Shaping a minibinder against RNA polymerase II subunit RPB7

The binder covers a surface of β-strands and adjoining loops on DNA-directed RNA polymerase II subunit RPB7. The strands expose a hydrophobic patch bordered by arginines and asparagines, while the loops present a mixture of charged, polar and nonpolar side chains. The target sequence comes from environmental samples and may represent one domain of the protein.

Target sequence: MYIMDDLFQTQFISEKIKVAYNRLGKDMESYFKSYVESHIEGKCRNEGYIRIGSSKVFHYSSGLLQGSDVYFTVIFEVQCCTPYEDMTLTCIVKNINKIGIRCIIQEDENPMNVFISSEHNSQLEMDKYKEGDSVQVKVLGHRYELNDTFISIIAEII

Starting minibinder, 88 residues: MSRRARRRARQKAELRAEFRELFEDEEWLDELRFLVEFYEDRLRRRPEEMARRRFIIRSDDGEVLYWSVREFIDLLKEALDEYDREQQ

The binder's second helix lies across the target strands, covering Phe115, Ile154 and the stretch from Leu140 to Arg143. Its first helix meets the target loop bearing Lys98 and Ile99, and its first strand runs beside target Ser118 and Glu119. All structures and binding effects described here are computed, and only experiments could confirm them. Each variant is built from and compared with the current lead, meaning the best design so far.

The first variant, p.Ile57Val, ranks about level with the starting design. Ile57, in the binder's first strand, rests against target Lys98 and Ile99. Valine is one carbon shorter and keeps only the Lys98 contact, which suggests that reaching Ile99 from here is dispensable. The starting design remains the current lead.

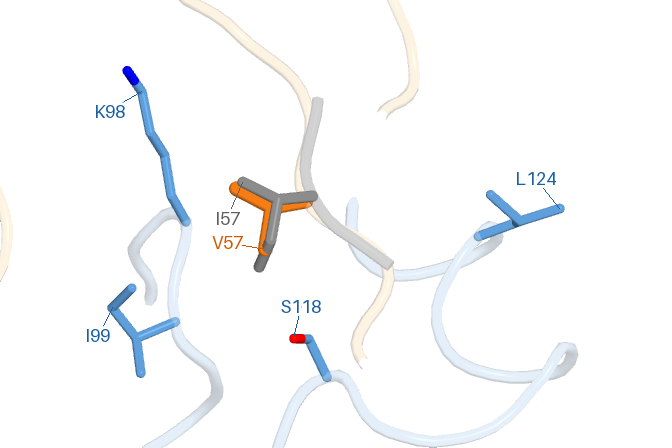
The p.Ile57Val replacement, with the old side chain in gray, the new one in orange, and target Lys98, Ile99, Ser118 and Leu124 in blue. The close-ups each come from a single predicted structure, whose polar contacts are dashed; the text follows the consensus of the predictions, so the two can differ.

With p.Ile57Ala, the design is predicted to bind more weakly. Alanine only grazes target Lys98, and the salt bridge from binder Glu14 to that lysine also disappears. Lysine has a long hydrocarbon stem beneath its charge, and a lone methyl group is probably too small to cover it. Ile57 stays.

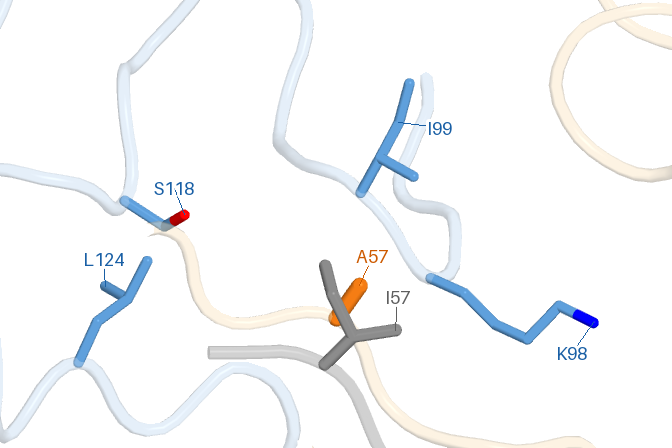
The p.Ile57Ala replacement beside target Lys98, Ile99, Ser118 and Leu124.

The replacement p.Ile57Asp ranks worse than the current lead and is dropped. An acid near target Lys98 might seem attractive, but aspartate hardly reaches it and forms no salt bridge. Binder Arg58 gains a backbone hydrogen bond to the lysine, while Glu14 again loses its salt bridge. Nonpolar bulk appears more useful at position 57 than a complementary charge.

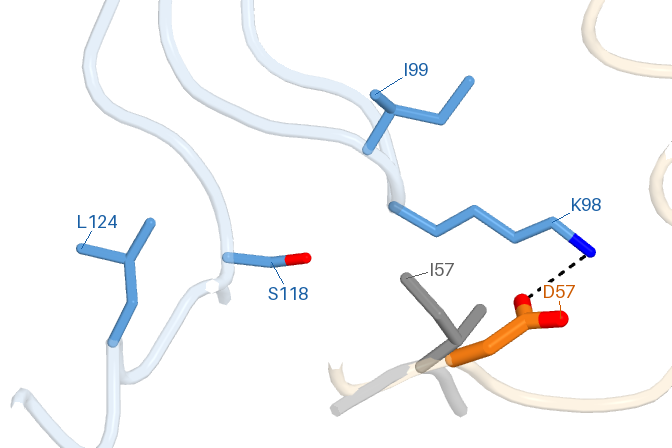
Target Lys98, Ile99, Ser118 and Leu124 around p.Ile57Asp.

The variant p.Glu27His/p.Ile56Pro is predicted to bind more tightly. In the second helix, Glu27 forms a salt bridge with target Arg102. Histidine gives up that charge pairing but still lies against Arg102, adds contacts with target Asn113 and Phe150, and makes a backbone hydrogen bond to Asn113. In the first strand, proline keeps the backbone hydrogen bond to target Ser118 and nestles against that residue instead of Ser122. Its ring may also stiffen the local backbone.

Elsewhere, binder Tyr39 gains a hydrogen bond to target Ser117 and closer contact with His120, the backbone of binder Arg58 bonds to target Lys98, and binder Glu31 loses contact with target Asn113. Neither replacement can be credited alone, and both are carried forward in the new current lead.

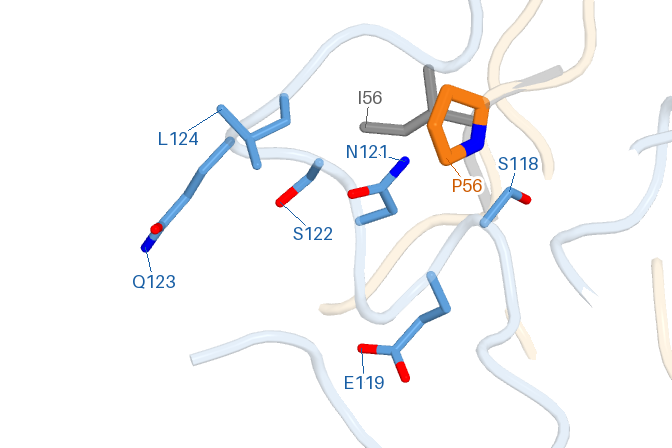
The p.Ile56Pro replacement alongside target Ser118, Glu119 and Asn121 through Leu124.

Next, p.Phe55Arg ranks worse. Phe55, in the first strand, leans on target Glu119. Arginine keeps that contact and adds a salt bridge to it, along with hydrogen bonds to target Ser117, Ser118 and the Ile99 backbone. However, binder Arg53 loses its own salt bridge to Glu119, and Pro56 loses both its backbone bond and its packing with target Ser118. The new polar contacts seem to displace existing ones, and partly burying a charge may carry a further cost. Phe55 is retained.

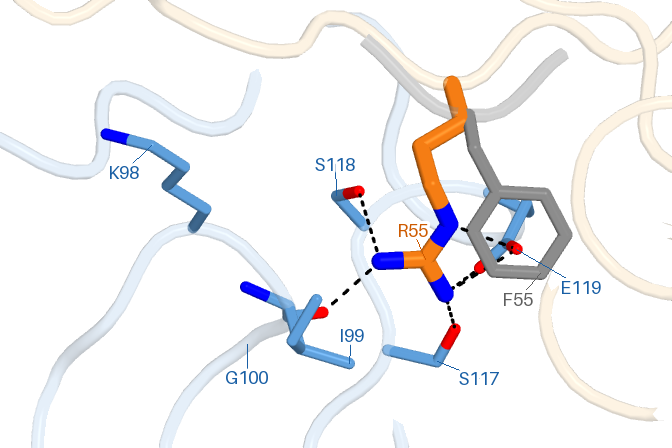
The p.Phe55Arg replacement among target Ile99, Ser117, Ser118 and Glu119.

Predicted binding is essentially unchanged by p.Leu22Met. At this first-helix position, both side chains touch target Asn97 and Ile99, as suits hydrophobic residues of similar size. Binder Pro56 and Val64 pick up contacts with target Gln123, and binder Trp28 loses its hydrogen bond to target Asn95. The current lead keeps Leu22.

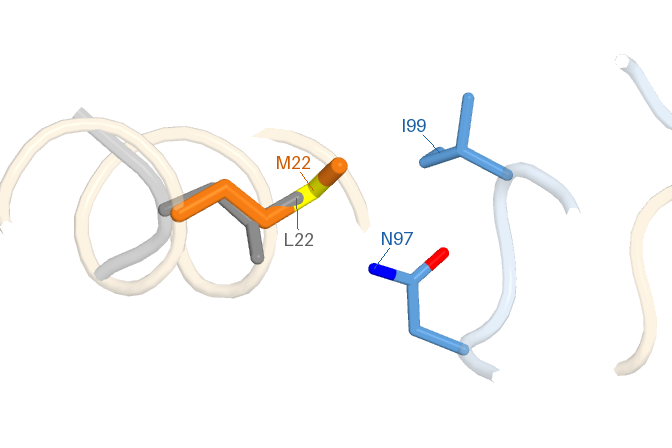
Target Asn97 and Ile99 next to p.Leu22Met.

The variant p.Arg53Asn/p.Phe55Ser ranks far worse and is discarded. Arg53, in the loop before the binder's first strand, both lies against target Glu119 and pairs with its charge, whereas asparagine makes no stable target contact. Ser55 hydrogen bonds to Glu119 but lacks the broad face of phenylalanine. Binder Tyr39 also loses its hydrogen bonds to target Ser117 and Glu119, and binder Glu18 parts from target Lys98. The large drop plausibly reflects an unravelling of the network around Glu119, although each replacement's share is unknown.

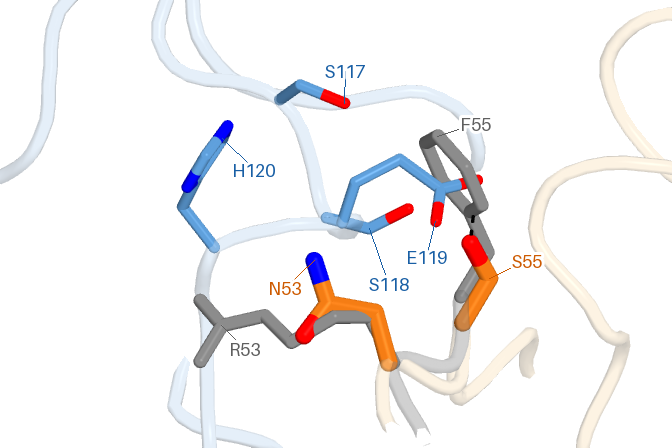
The p.Arg53Asn/p.Phe55Ser pair with target Ser117, Ser118, Glu119 and His120.

A design carrying p.Phe72Tyr is predicted to bind more weakly. Phe72 reaches from the fourth helix to target Ile99, while tyrosine only skims Ile99 and Glu119. The added hydroxyl may fit poorly beside this nonpolar side chain. Nearby, binder Tyr39 and Pro56 lose their hydrogen bonds to target Ser117 and Ser118, respectively, and binder Arg53 loses its packing with target Glu119. Gains elsewhere, including a salt bridge from binder Asp30 to target Arg143, apparently do not compensate, and Phe72 stays.

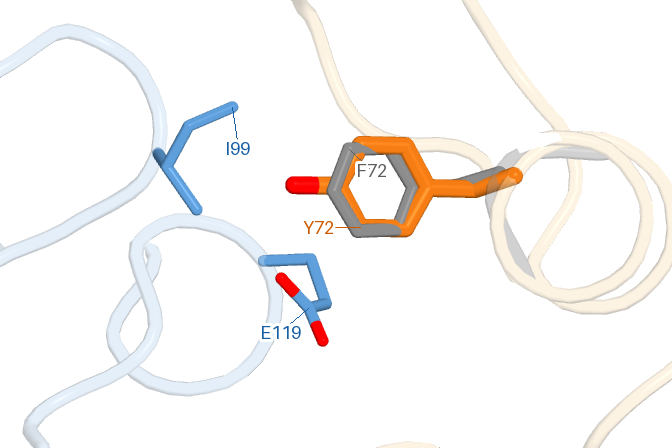
The p.Phe72Tyr replacement near target Ile99 and Glu119.

Combining two second-helix replacements, p.Glu31Trp/p.Tyr39Gln, gives a variant that ranks worse. Glu31 contacts target Phe115, and tryptophan extends that coverage to Ser117 and Ile154. Glutamine preserves the hydrogen bonds of Tyr39 to target Glu119 and His120, but loses the bond to Ser117 and the packing against His120. Among other shifts, binder His27 loses its contact with target Arg102 and its backbone bond to Asn113. Crowding by tryptophan or loss of the tyrosine ring could be responsible, and neither replacement is kept.

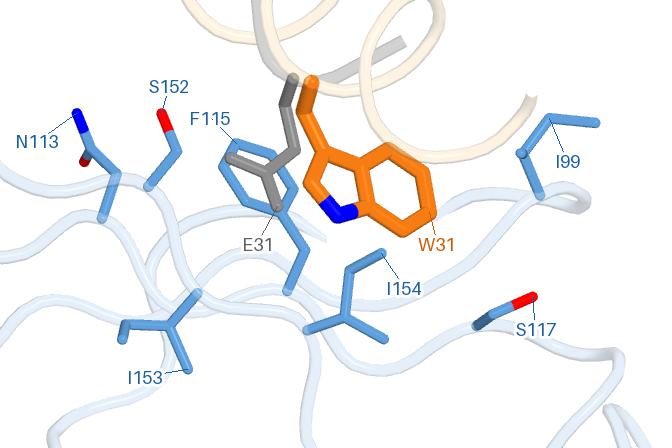
The p.Glu31Trp replacement facing target Asn113, Phe115, Ser117 and Ile154.

For p.Phe34Tyr/p.Pro56Gln, the ranking is about the same as for the current lead. Phe34, in the second helix, sits over target Gly141 to Arg143 and Ser152 to Ile154. Tyrosine covers nearly the same site, losing Ile153 but hydrogen bonding to the His142 backbone. Gln56 keeps the backbone bond to target Ser118, touches Ser122 and bonds to the Gln123 backbone, while binder Arg58 loses its bond to target Lys98. Each replacement may be neutral, or their effects may cancel. The current lead stands.

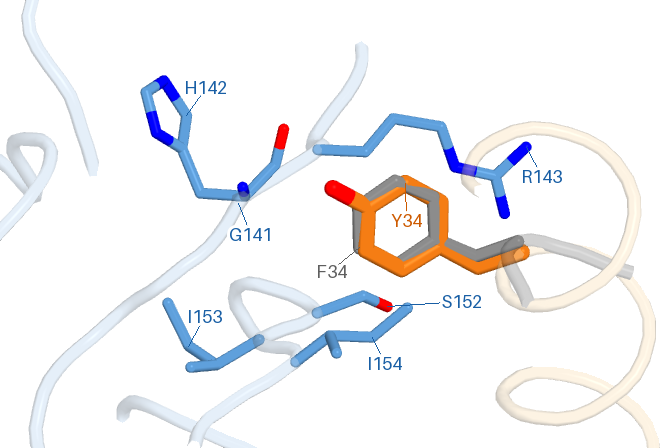
The p.Phe34Tyr replacement over target Gly141 to Arg143 and Ser152 to Ile154.

The variant p.Ile57Thr is predicted to bind more weakly and is set aside. In the current lead, Ile57 rests on target Lys98, which threonine scarcely contacts. Threonine resembles valine in shape but has a hydroxyl in place of a methyl group. Since valine is tolerated, albeit in the starting design, the likely requirement is nonpolar surface of sufficient size.

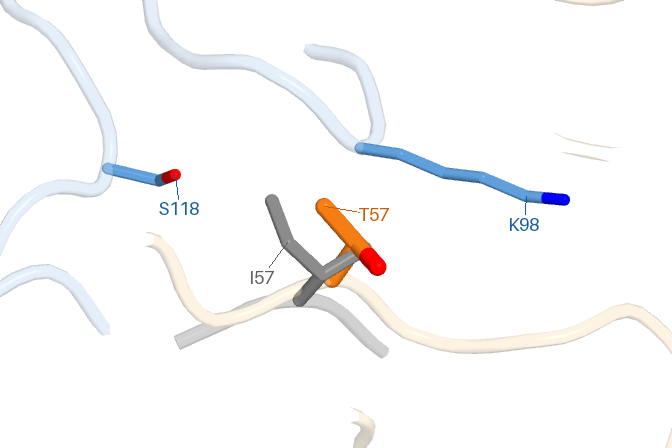
Target Lys98 and Ser118 beside p.Ile57Thr.

With p.Arg54Tyr/p.Phe55Ser, the design ranks worse. Position 54, in the first strand, has only glancing contact with target Glu119 as either residue. Ser55 merely brushes target Ser118 and Glu119, and binder Pro56 loses its backbone bond to Ser118. Every variant lacking Phe55 so far ranks worse, which points to the missing ring, though a contribution from Tyr54 cannot be excluded. Both replacements are dropped.

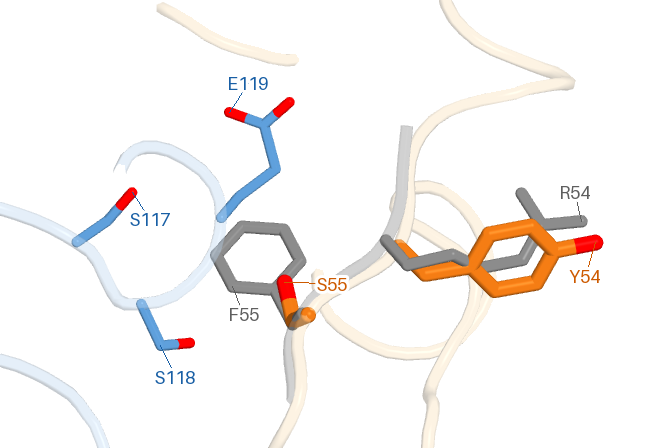
The p.Arg54Tyr/p.Phe55Ser pair next to target Ser117, Ser118 and Glu119.

Weaker binding is predicted for p.Phe34Trp. The larger ring still meets target Gly141, His142, Arg143 and Ile154, but loses Ser152 and Ile153, and binder Tyr39 no longer lies against target His120. Glycine, having no side chain, can leave a shallow hollow on a sheet, and this site seems to seat a six-membered ring better than an indole. Phe34 remains.

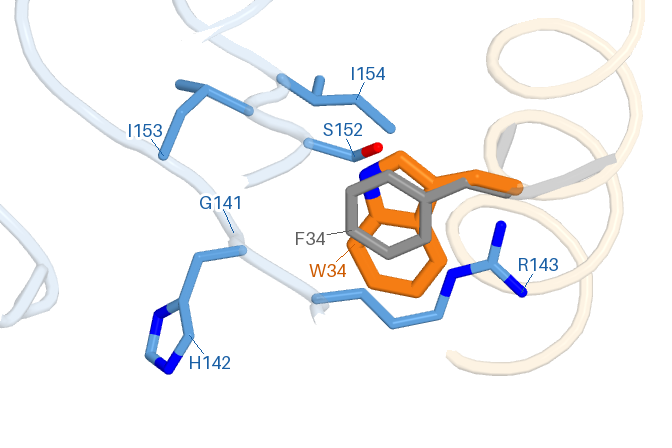
Target Gly141 to Arg143 and Ser152 to Ile154 around p.Phe34Trp.

The replacement p.Glu37Ala makes no appreciable difference to the ranking. Glu37, in the second helix, forms a salt bridge with target Arg143, which alanine barely reaches. Surface salt bridges often contribute little because water solvates both partners well, and that may apply here. The current lead keeps Glu37.

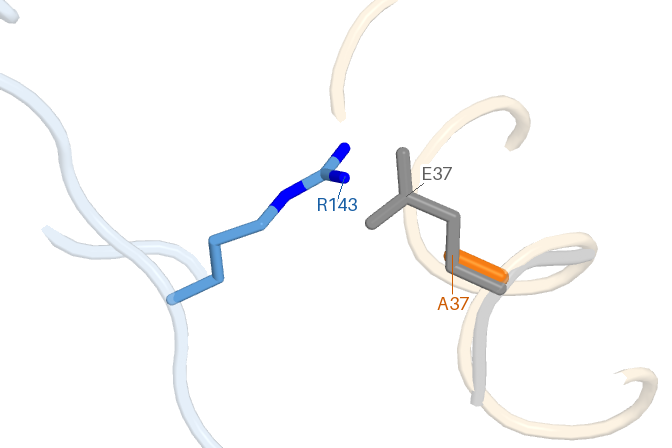
The p.Glu37Ala replacement opposite target Arg143.

The variant p.Phe34Leu/p.Arg58Met ranks worse and is not adopted. Leucine retains most contacts of Phe34 but misses target Gly141. In the first strand, Met58 loses the backbone hydrogen bond that Arg58 makes to target Lys98, and binder Glu18 also slips off that lysine, although binder Asp30 and Glu31 gain contacts on the target strands. A flat ring may cover the glycine better than leucine does, but this pair cannot separate that effect from the changes at Lys98.

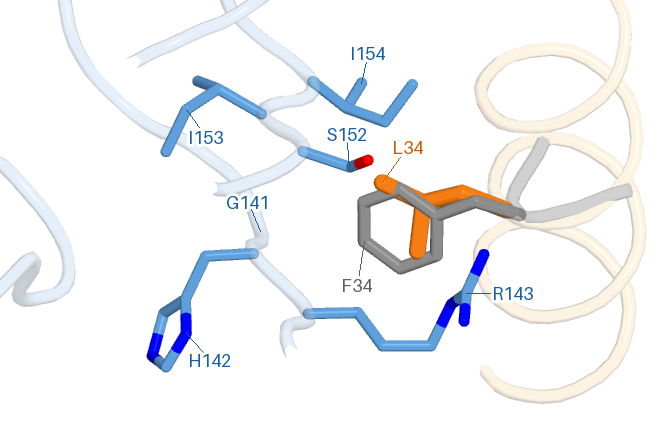
The p.Phe34Leu replacement with target Gly141 to Arg143 and Ser152 to Ile154.

Introducing p.Pro56Ser leaves predicted binding much as it is. Serine gives up proline's packing against target Ser118, preserves the backbone bond to it, and adds hydrogen bonding with Gln123. The backbone bonds from binder His27 to target Asn113 and from binder Arg58 to target Lys98 are lost without a net penalty. The proline ring therefore seems inessential, though Pro56 stays in the current lead.

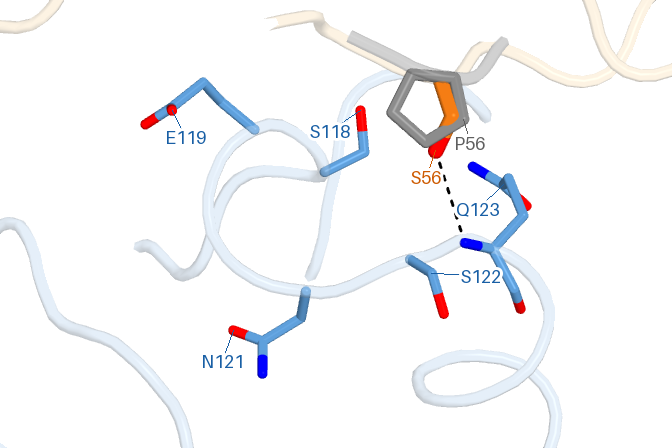
The p.Pro56Ser replacement alongside target Ser118, Glu119, Asn121, Ser122 and Gln123.

The variant p.Trp28Leu is predicted to bind more tightly and becomes the current lead. Trp28, in the second helix, hydrogen bonds to target Asn95 and contacts Asn95, Asn97, Arg102 and Phe115. Leucine touches only Asn95 and Arg102, so its own contacts do not explain the gain. Elsewhere, binder Asp30 gains a salt bridge with target Arg143 and contact with Phe150, and binder Glu18 bonds to the backbone of target Lys98. One possibility is that the smaller side chain lets the helix settle more favorably on the strands.

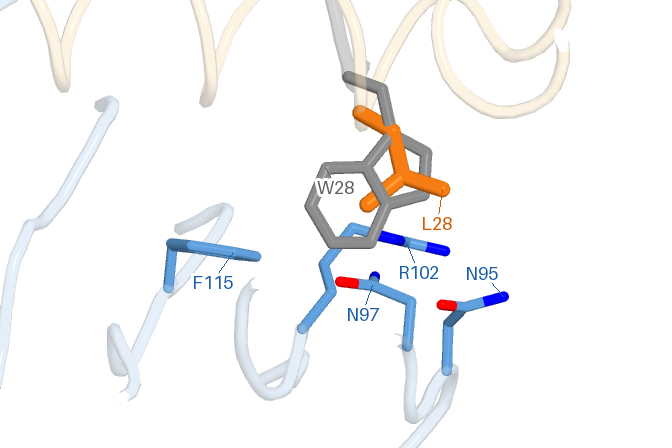
The p.Trp28Leu replacement among target Asn95, Asn97, Arg102 and Phe115.

The best design overall carries p.Glu27His/p.Trp28Leu/p.Ile56Pro. It ranks far better than the starting design, and its interface is predicted with confidence.

Final sequence: MSRRARRRARQKAELRAEFRELFEDEHLLDELRFLVEFYEDRLRRRPEEMARRRFPIRSDDGEVLYWSVREFIDLLKEALDEYDREQQ

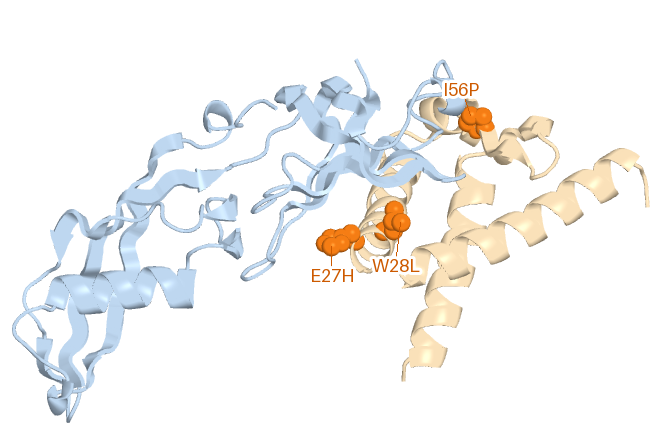
The whole final complex, with the target in pale blue, the binder in pale orange, and the side chains that differ from the start as orange spheres.

Over the target's strands, the predictions favor a helix that lays binder Phe34, Leu35 and Phe38 on the patch around target Phe115, Gly141 and Ile154. Position 34 suits phenylalanine, with tyrosine apparently tolerated, whereas tryptophan and a variant containing leucine rank worse. Position 28 does better with leucine than with tryptophan, and His27 is favored in combination with Pro56. The charge at position 37 appears optional.

At the target's loops, the predictions favor surrounding Glu119 with binder Tyr39, Arg53 and Phe55, and keeping the backbone bond from position 56 to target Ser118, which several side chains allow. Target Lys98 is best met by isoleucine or valine at binder position 57, and target Ile99 by phenylalanine at position 72. The predictions argue against tiny or polar residues at 57, a hydroxyl on the ring at 72, and removal of the ring at 55. They also caution against adding bulk or hydrogen bonds at the expense of contacts that neighboring residues already make.